The target was large ribosomal subunit protein bL21 from unclassified Planctomycetota.

Target sequence: MYAVVDINSRQYIVEEGQRLLVDLQQDSPGESVEFDRVLLLGGQDDGTVVGKPTIEGAKVVADIVDHQRLKKIQVRTYKRRKNFRRHKGHRQPMTEVQISKIVTP

Starting nanobody, numbered sequentially: QVQLQESGGGLVQAGGSLRLSCAASGSNTNFDYMDWDRQAPGKQRELVATISSGGSTDYADSVKGRFTISRDNAKNTVYLQMNSLKPEDTAVYYCNAERDYPGLMAGGYWGQGTQVTVSS

The predicted pose of the binder on its target:
Amino acid sequence: MYAVVDINSRQYIVEEGQRLLVDLQQDSPGESVEFDRVLLLGGQDDGTVVGKPTIEGAKVVADIVDHQRLKKIQVRTYKRRKNFRRHKGHRQPMTEVQISKIVTP
Amino acid sequence: QVQLQESGGGLVQAGGSLRLSCAASGSNTNFDYMDWDRQAPGKQRELVATISSGGSTDYADSVKGRFTISRDNAKNTVYLQMNSLKPEDTAVYYCNAERDYPGLMAGGYWGQGTQVTVSS
């Protein structure tokens, strides 16, 4: 099962157990956050659910791992995070989260 | 759910060699990139080596010529051959795996890490 979630006007495709870099969250490491702008749920037995624009009652629960500033590192990081090209020249504060649960309605 | 398990770490004298392994298990283990990262005490995590599903590799400058990444797609396993080890290579080494989704941001899976200690 996967979800497409809108976090701070960015669209993420997420699965349980993944770590993501998202724009800075206010919560401290060790706390949990909920992302409730779920646009799509897929990989379920009942097929794909598409929001209009969001799916009511769906949310993505994540644990705060760390806060960090985006660093320019090797070509791999640039290639894997190609949206960062639009932000070159600035170090952007980010939060690393670990996806703990995708909650379905 | 994907799980990554590193192995092969340990204590070695400078100039020595180690081979790290990372096995991916679970469903959907077709990853576009598999990597080794490392984190020394008090330092930020850094990319060490990366390999694509097509076999293209890249390395941090500090390890070029000494480390070799490889993968066995049939076993869903990535390897790091570390030669001519130096005390500054001392770190926890993490395996990472990601899929690429054009137009979307995606996360990755991480192992728990394996300690490599290089004594002088």

All structures and effects on binding were computed, not measured.

The first mutant had lysine in place of Arg99, arginine in place of Leu104 and valine in place of Gly107, all in CDR3. Arg99 had formed a salt bridge with target Glu15, Leu104 had rested against target Gln11 and Ile13, and Gly107 had grazed target Ile13 and Gln18 to Leu20. The set was predicted to be strongly unfavorable to binding. No reliable pose emerged, possibly because valine crowded the target's strands.

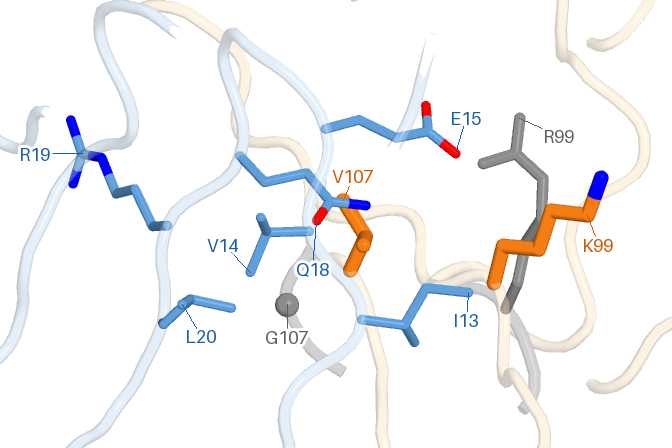
Valine in place of Gly107 and lysine in place of Arg99 are overlaid on the parent's pose near target Ile13 and Glu15 (old side chains gray, new orange, target blue). Each close-up shows one of several predicted models, with close polar atoms joined by dashes; the text counts only contacts that most of the models share.

The second mutant had aspartate in place of CDR2 Gly54 and, in CDR3, glycine in place of Ala106 and serine in place of Gly108. Gly54 had lacked steady contacts, Ala106 had brushed target Ile13 and Leu20, and Gly108 had shared a backbone hydrogen bond with target Arg19. Predicted binding strength stayed about level, and the parent was kept. The pose shifted and binder Gln1 left target Glu16, but the backbone bond, which needs no side chain, survived.

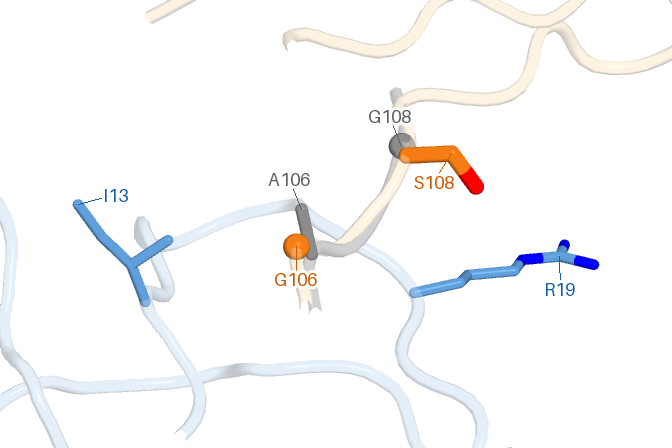
Serine in place of Gly108 and glycine in place of Ala106 appear with target Ile13 and Arg19.

Next came asparagine in place of Asp35 (CDR1), aspartate in place of Thr50 (CDR2), and isoleucine and valine in place of Ala97 and Glu98 (CDR3). Only Asp35 and Glu98 had engaged the target, both through salt bridges to Arg76. This mutant was predicted to bind less strongly than the parent. Asp50 took over the pairing with target Arg76, but the pose shifted and framework Gln44 lost target Lys71. New packing elsewhere apparently did not compensate.

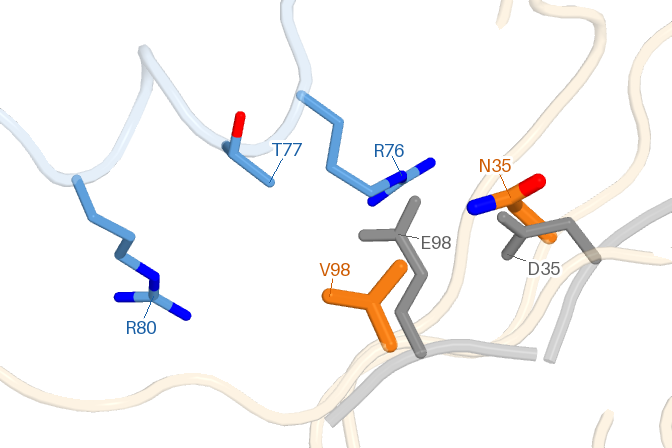
Valine in place of Glu98 and asparagine in place of Asp35 appear with target Arg76 and Thr77.

Serine in place of Asp35, a partner of target Arg76, was combined with isoleucine in place of Thr50 and phenylalanine in place of CDR3 Gly103, both noncontacting positions. The modelled grip neither tightened nor loosened appreciably, and the parent stayed. Ser35 only grazed target Arg76, suggesting that this salt bridge was dispensable.

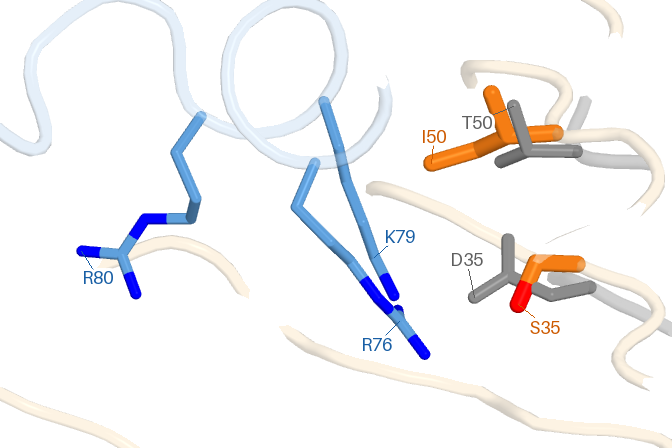
Serine in place of Asp35 and isoleucine in place of Thr50 appear with target Arg76 and Lys79.

The fifth mutant had aspartate in place of Asn28, asparagine in place of Asp35, threonine in place of Ala106 and serine in place of Gly108. CDR1 Asn28 had no steady partner, while the others had met target Arg76, Ile13 and Leu20, and Arg19, respectively. Per the model, the set probably enhanced recognition, and it became the parent. Asn35 let go of target Arg76, Ser108 kept the backbone bond, and Thr106 also brushed target Gln18. Threonine suits extended strands and may have helped, although no mutation was isolated.

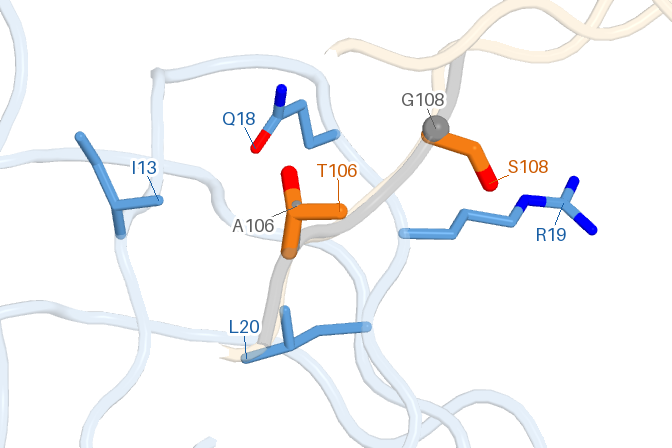
Serine in place of Gly108 and threonine in place of Ala106 appear with target Ile13, Gln18 and Arg19.

This parent received tyrosine in place of noncontacting CDR2 Ser52 and, in CDR3, isoleucine in place of Tyr101, tryptophan in place of Thr106 and threonine in place of Tyr109. Tyr101 and Thr106 had touched target Ile13, while Tyr109 had hydrogen-bonded to target Glu15 and covered Gly17 and Gln18. Predicted binding appeared greatly diminished. No credible complex formed, perhaps reflecting lost aromatic packing or crowding at position 106.

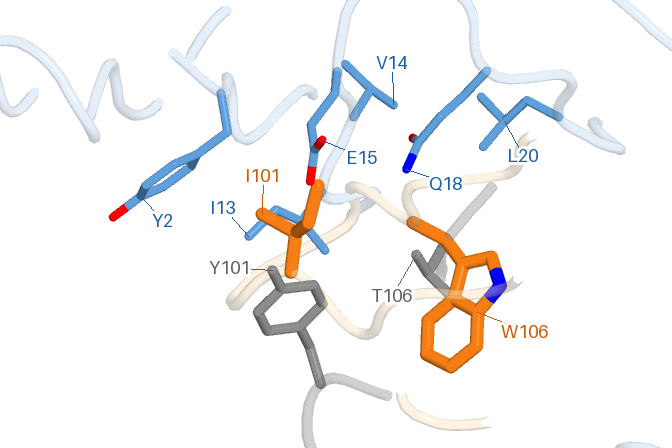
Tryptophan in place of Thr106 and isoleucine in place of Tyr101 are overlaid on the parent's pose near target Tyr2 and Ile13.

Lysine in place of Arg99 and asparagine in place of Tyr109 altered two partners of target Glu15. They accompanied serine in place of CDR3 Met105, which had lain against target Tyr12 and bonded to the backbone on either side. The combination seemed highly unfavorable to modelled binding. The pose was unresolved, and the shorter side chains plausibly gave up packing.

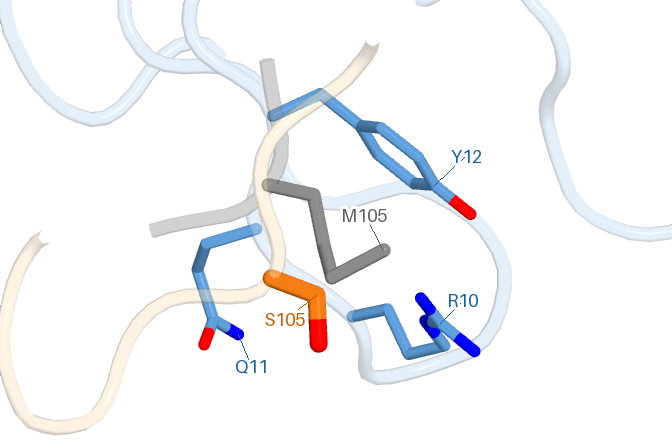
Serine in place of Met105 appears with target Arg10, Gln11 and Tyr12.

The eighth mutant had valine in place of noncontacting Thr50, aspartate in place of Gly107 and threonine in place of Tyr109, the latter two both neighbors of target Gln18. Expected binding strength shrank sharply. No dependable pose remained; aspartate may have been repelled by target Glu15, compounding the loss of the ring.

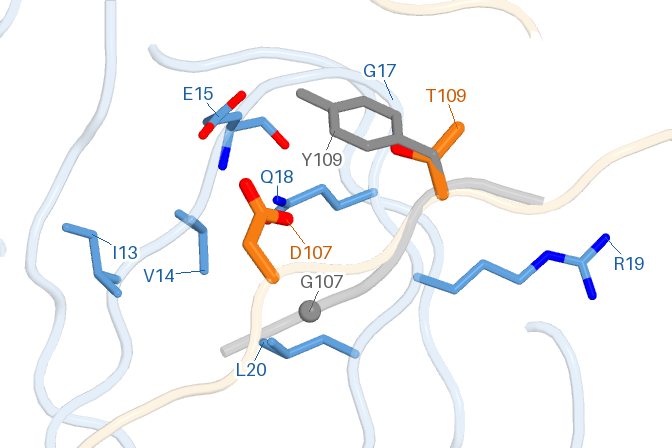
Threonine in place of Tyr109 and aspartate in place of Gly107 are overlaid on the parent's pose near target Glu15 and Gln18.

Tryptophan in place of Ser52 came with threonine in place of Ser108, the backbone partner of target Arg19, and glutamate in place of Tyr109, which had bonded to target Glu15. The mutant was predicted to bind far less strongly than the parent. It could not be placed reliably, conceivably because an acid now faced an acid.

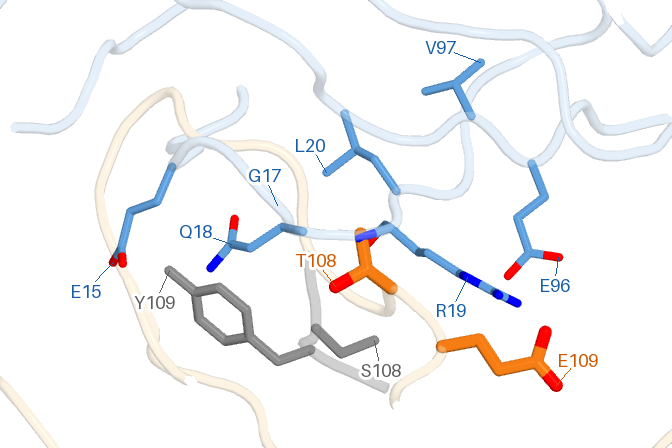
Glutamate in place of Tyr109 and threonine in place of Ser108 are overlaid on the parent's pose near target Glu15 and Arg19.

The tenth mutant had lysine in place of Asn35, tryptophan in place of CDR3 Asp100 and glutamine in place of Thr106. Only Thr106 had touched the target, lightly, at Ile13, Gln18 and Leu20. The computed grip loosened drastically. No clear pose emerged, which those sparse contacts did not explain.

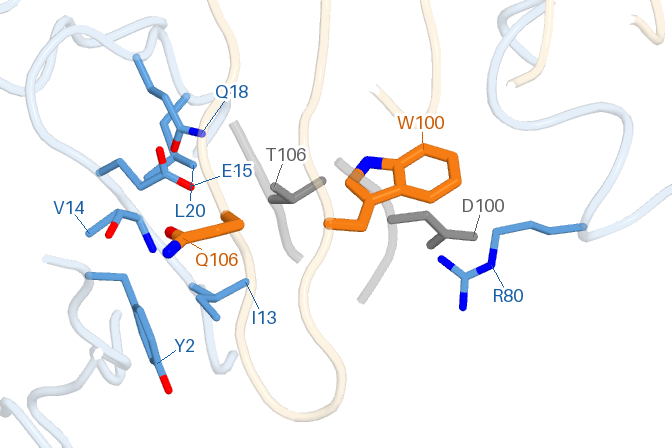
Tryptophan in place of Asp100 and glutamine in place of Thr106 are overlaid on the parent's pose near target Ile13 and Leu20.

Next were arginine in place of Ser52, serine in place of Arg99, tryptophan in place of Tyr101 and aspartate in place of Tyr109. Tyr101 had leaned on target Ile13, and Arg99 and Tyr109 had held target Glu15. Per the model, recognition was probably severely impaired. The pose was uncertain, plausibly because that glutamate lost both partners.

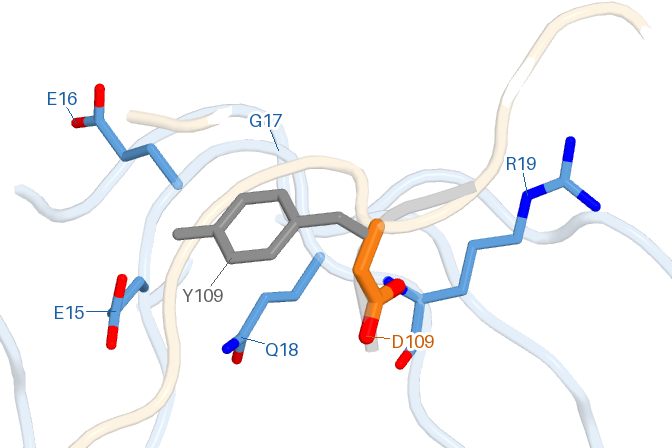
Aspartate in place of Tyr109 is overlaid on the parent's pose near target Glu15, Gly17 and Gln18.

The twelfth mutant had isoleucine in place of Ser52, tyrosines in place of Glu98 and Arg99, and leucine in place of Gly103. In this parent, only Arg99 among them had a steady partner, target Glu15. Modelled binding appeared much diminished. No convincing pose was found, consistent with removal of the salt bridge.

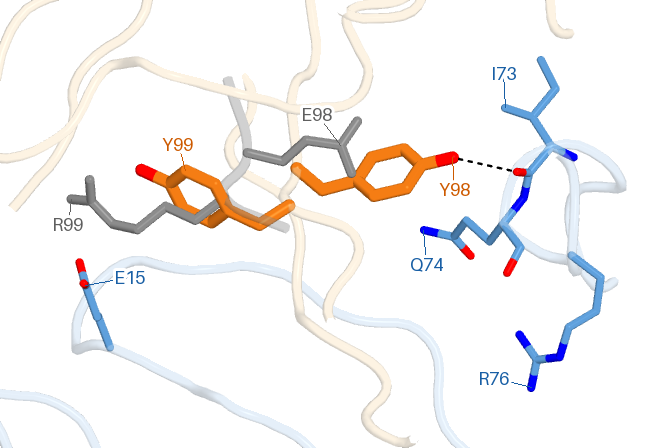
Tyrosines in place of Glu98 and Arg99 appear with target Glu15 and Arg76.

Histidines in place of Ser52 and Leu104 were combined with phenylalanine in place of Thr106. Leu104 had covered target Gln11 and Ile13, and Thr106 had skimmed the latter. The set seemed very unfavorable to predicted binding. Placement was unreliable; the more polar histidine may have suited target Ile13 poorly, or phenylalanine may have lacked room.

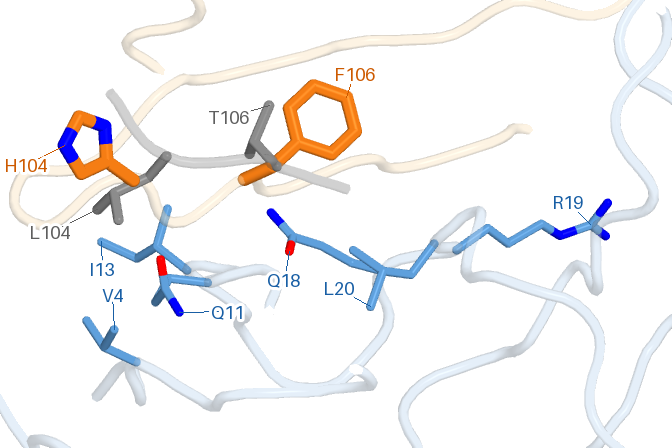
Phenylalanine in place of Thr106 and histidine in place of Leu104 are overlaid on the parent's pose near target Gln11 and Ile13.

The fourteenth mutant had methionine in place of CDR2 Asp58, aspartate in place of noncontacting Glu98 and isoleucine in place of Gly107. Asp58 had grazed target Tyr78, and Gly107 the target strands at Ile13 and Leu20. Computed binding strength fell steeply. No settled pose remained, again suggesting little space at position 107.

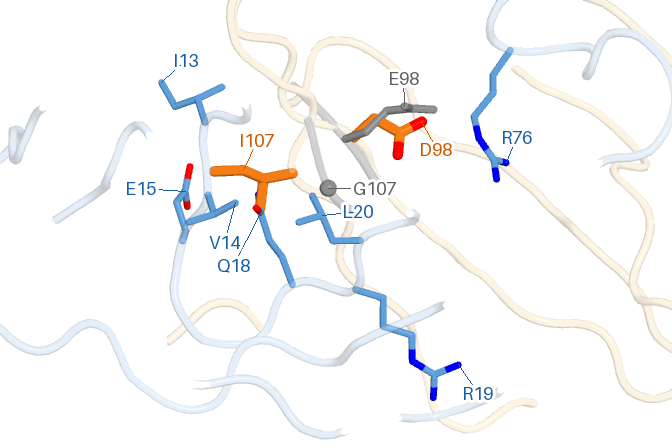
Isoleucine in place of Gly107 and aspartate in place of Glu98 are overlaid on the parent's pose near target Ile13 and Arg76.

CDR3 then received serines in place of Asn96 and Gly107, glutamate in place of Arg99 and valine in place of Pro102. Arg99 had paired with target Glu15 and Gly107 had skimmed the strands, while the others lacked steady contacts. The mutant was predicted to bind far more weakly than the parent. Its pose was indeterminate, with charge reversal opposite target Glu15 a likely contributor.

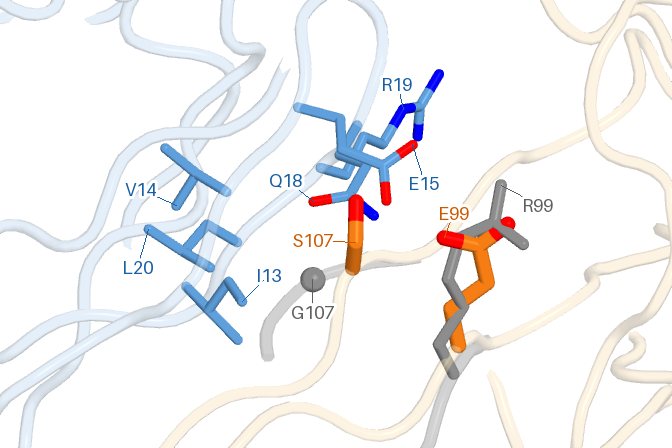
Serine in place of Gly107 and glutamate in place of Arg99 are overlaid on the parent's pose near target Glu15 and Gln18.

The sixteenth mutant had serine in place of CDR1 Asn30, tryptophan in place of Tyr101 and arginine in place of Pro102. Only Tyr101 had contacted the target, at Ile13. The predicted grip tightened, and this mutant became the parent. In a shifted pose, Trp101 spanned target Tyr2 and Ile13, while binder Leu104 and Met105 released target Gln11. The larger ring may have buried more nonpolar surface, although it was not tested apart from Ser30 and Arg102, which made no steady contacts.

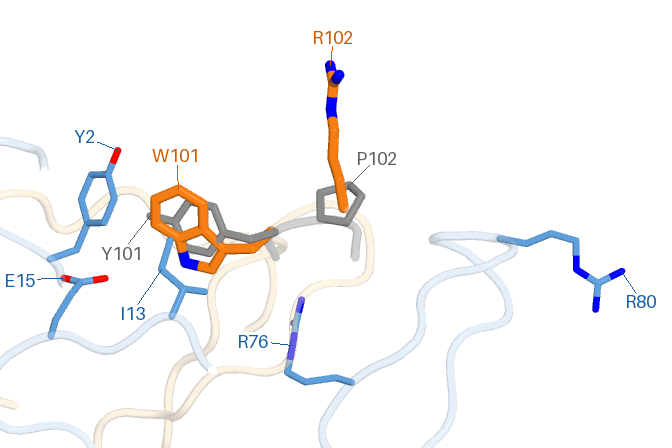
Tryptophan in place of Tyr101 and arginine in place of Pro102 appear with target Tyr2 and Ile13.

The new parent received glycine in place of noncontacting Asp100, tyrosine in place of Leu104 and serine in place of Tyr109. Leu104 had rested on target Ile13, and Tyr109 on target Glu15, Gly17 and Gln18. The model indicated that recognition was probably greatly impaired. No trustworthy pose formed, perhaps because serine could not replace the ring's packing.

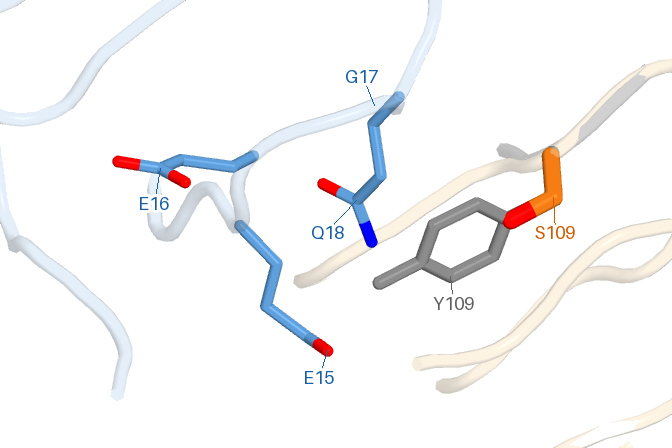
Serine in place of Tyr109 is overlaid on the parent's pose near target Glu15 to Gln18.

The eighteenth mutant had glutamate in place of CDR1 Tyr33, tyrosine in place of Trp101, methionine in place of noncontacting Arg102 and glycine in place of Thr106. Tyr33 had touched target Tyr78, Trp101 had covered target Tyr2 and Ile13, and Thr106 now lay against that isoleucine and hydrogen-bonded to its backbone. Predicted binding appeared sharply diminished. The pose shifted, with Glu33 bridging to target Arg76 and Tyr101 bonding to target Glu15 and Gln18. These polar gains apparently failed to offset the lost packing and backbone bond.

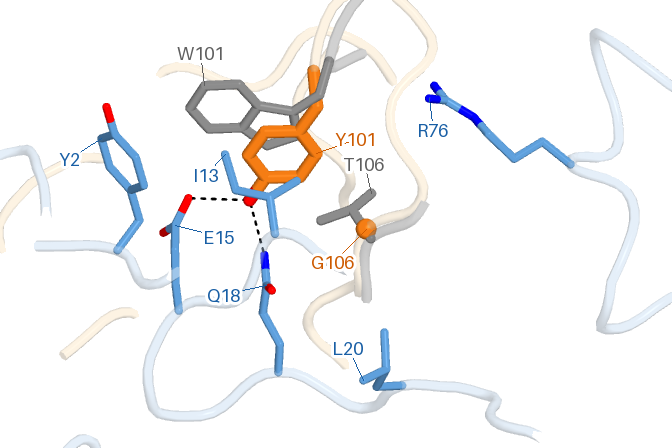
Tyrosine in place of Trp101 and glycine in place of Thr106 appear with target Tyr2, Ile13 and Glu15.

The best design was the sixteenth mutant, carrying Asp28, Ser30, Asn35, Trp101, Arg102, Thr106 and Ser108. It was predicted to bind far better than the start, with a moderately confident interface.

Final sequence: QVQLQESGGGLVQAGGSLRLSCAASGSDTSFDYMNWDRQAPGKQRELVATISSGGSTDYADSVKGRFTISRDNAKNTVYLQMNSLKPEDTAVYYCNAERDWRGLMTGSYWGQGTQVTVSS

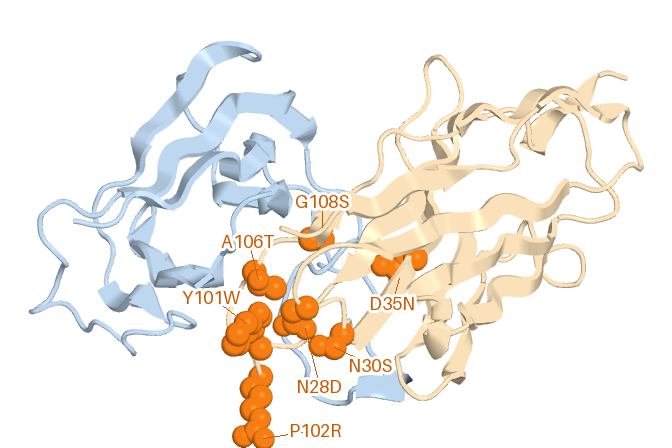
The final complex shows the target in pale blue and the binder in pale orange, with side chains differing from the start as orange spheres.

Overall, the predictions favored a CDR3 lying along the target's strands, with Met105 and Ser108 bonded to the backbones of target Ile13 and Arg19. They favored a cation at 99 and tyrosine at 109 for target Glu15, and a large aromatic at 101 with nonpolar Leu104 and Met105 for target Tyr2, Tyr12 and Ile13. Small residues suited the stretch between: threonine at 106, glycine at 107, and glycine or serine at 108. Binder Tyr33, Arg45 and Trp110 added support at target Tyr78, Glu96 and Arg19, respectively, whereas salt bridges to target Arg76 appeared unnecessary. The predictions disfavored every mutant that replaced Arg99, Leu104, Gly107 or Tyr109, or enlarged position 106 beyond threonine, although these mutations always came in combination with others.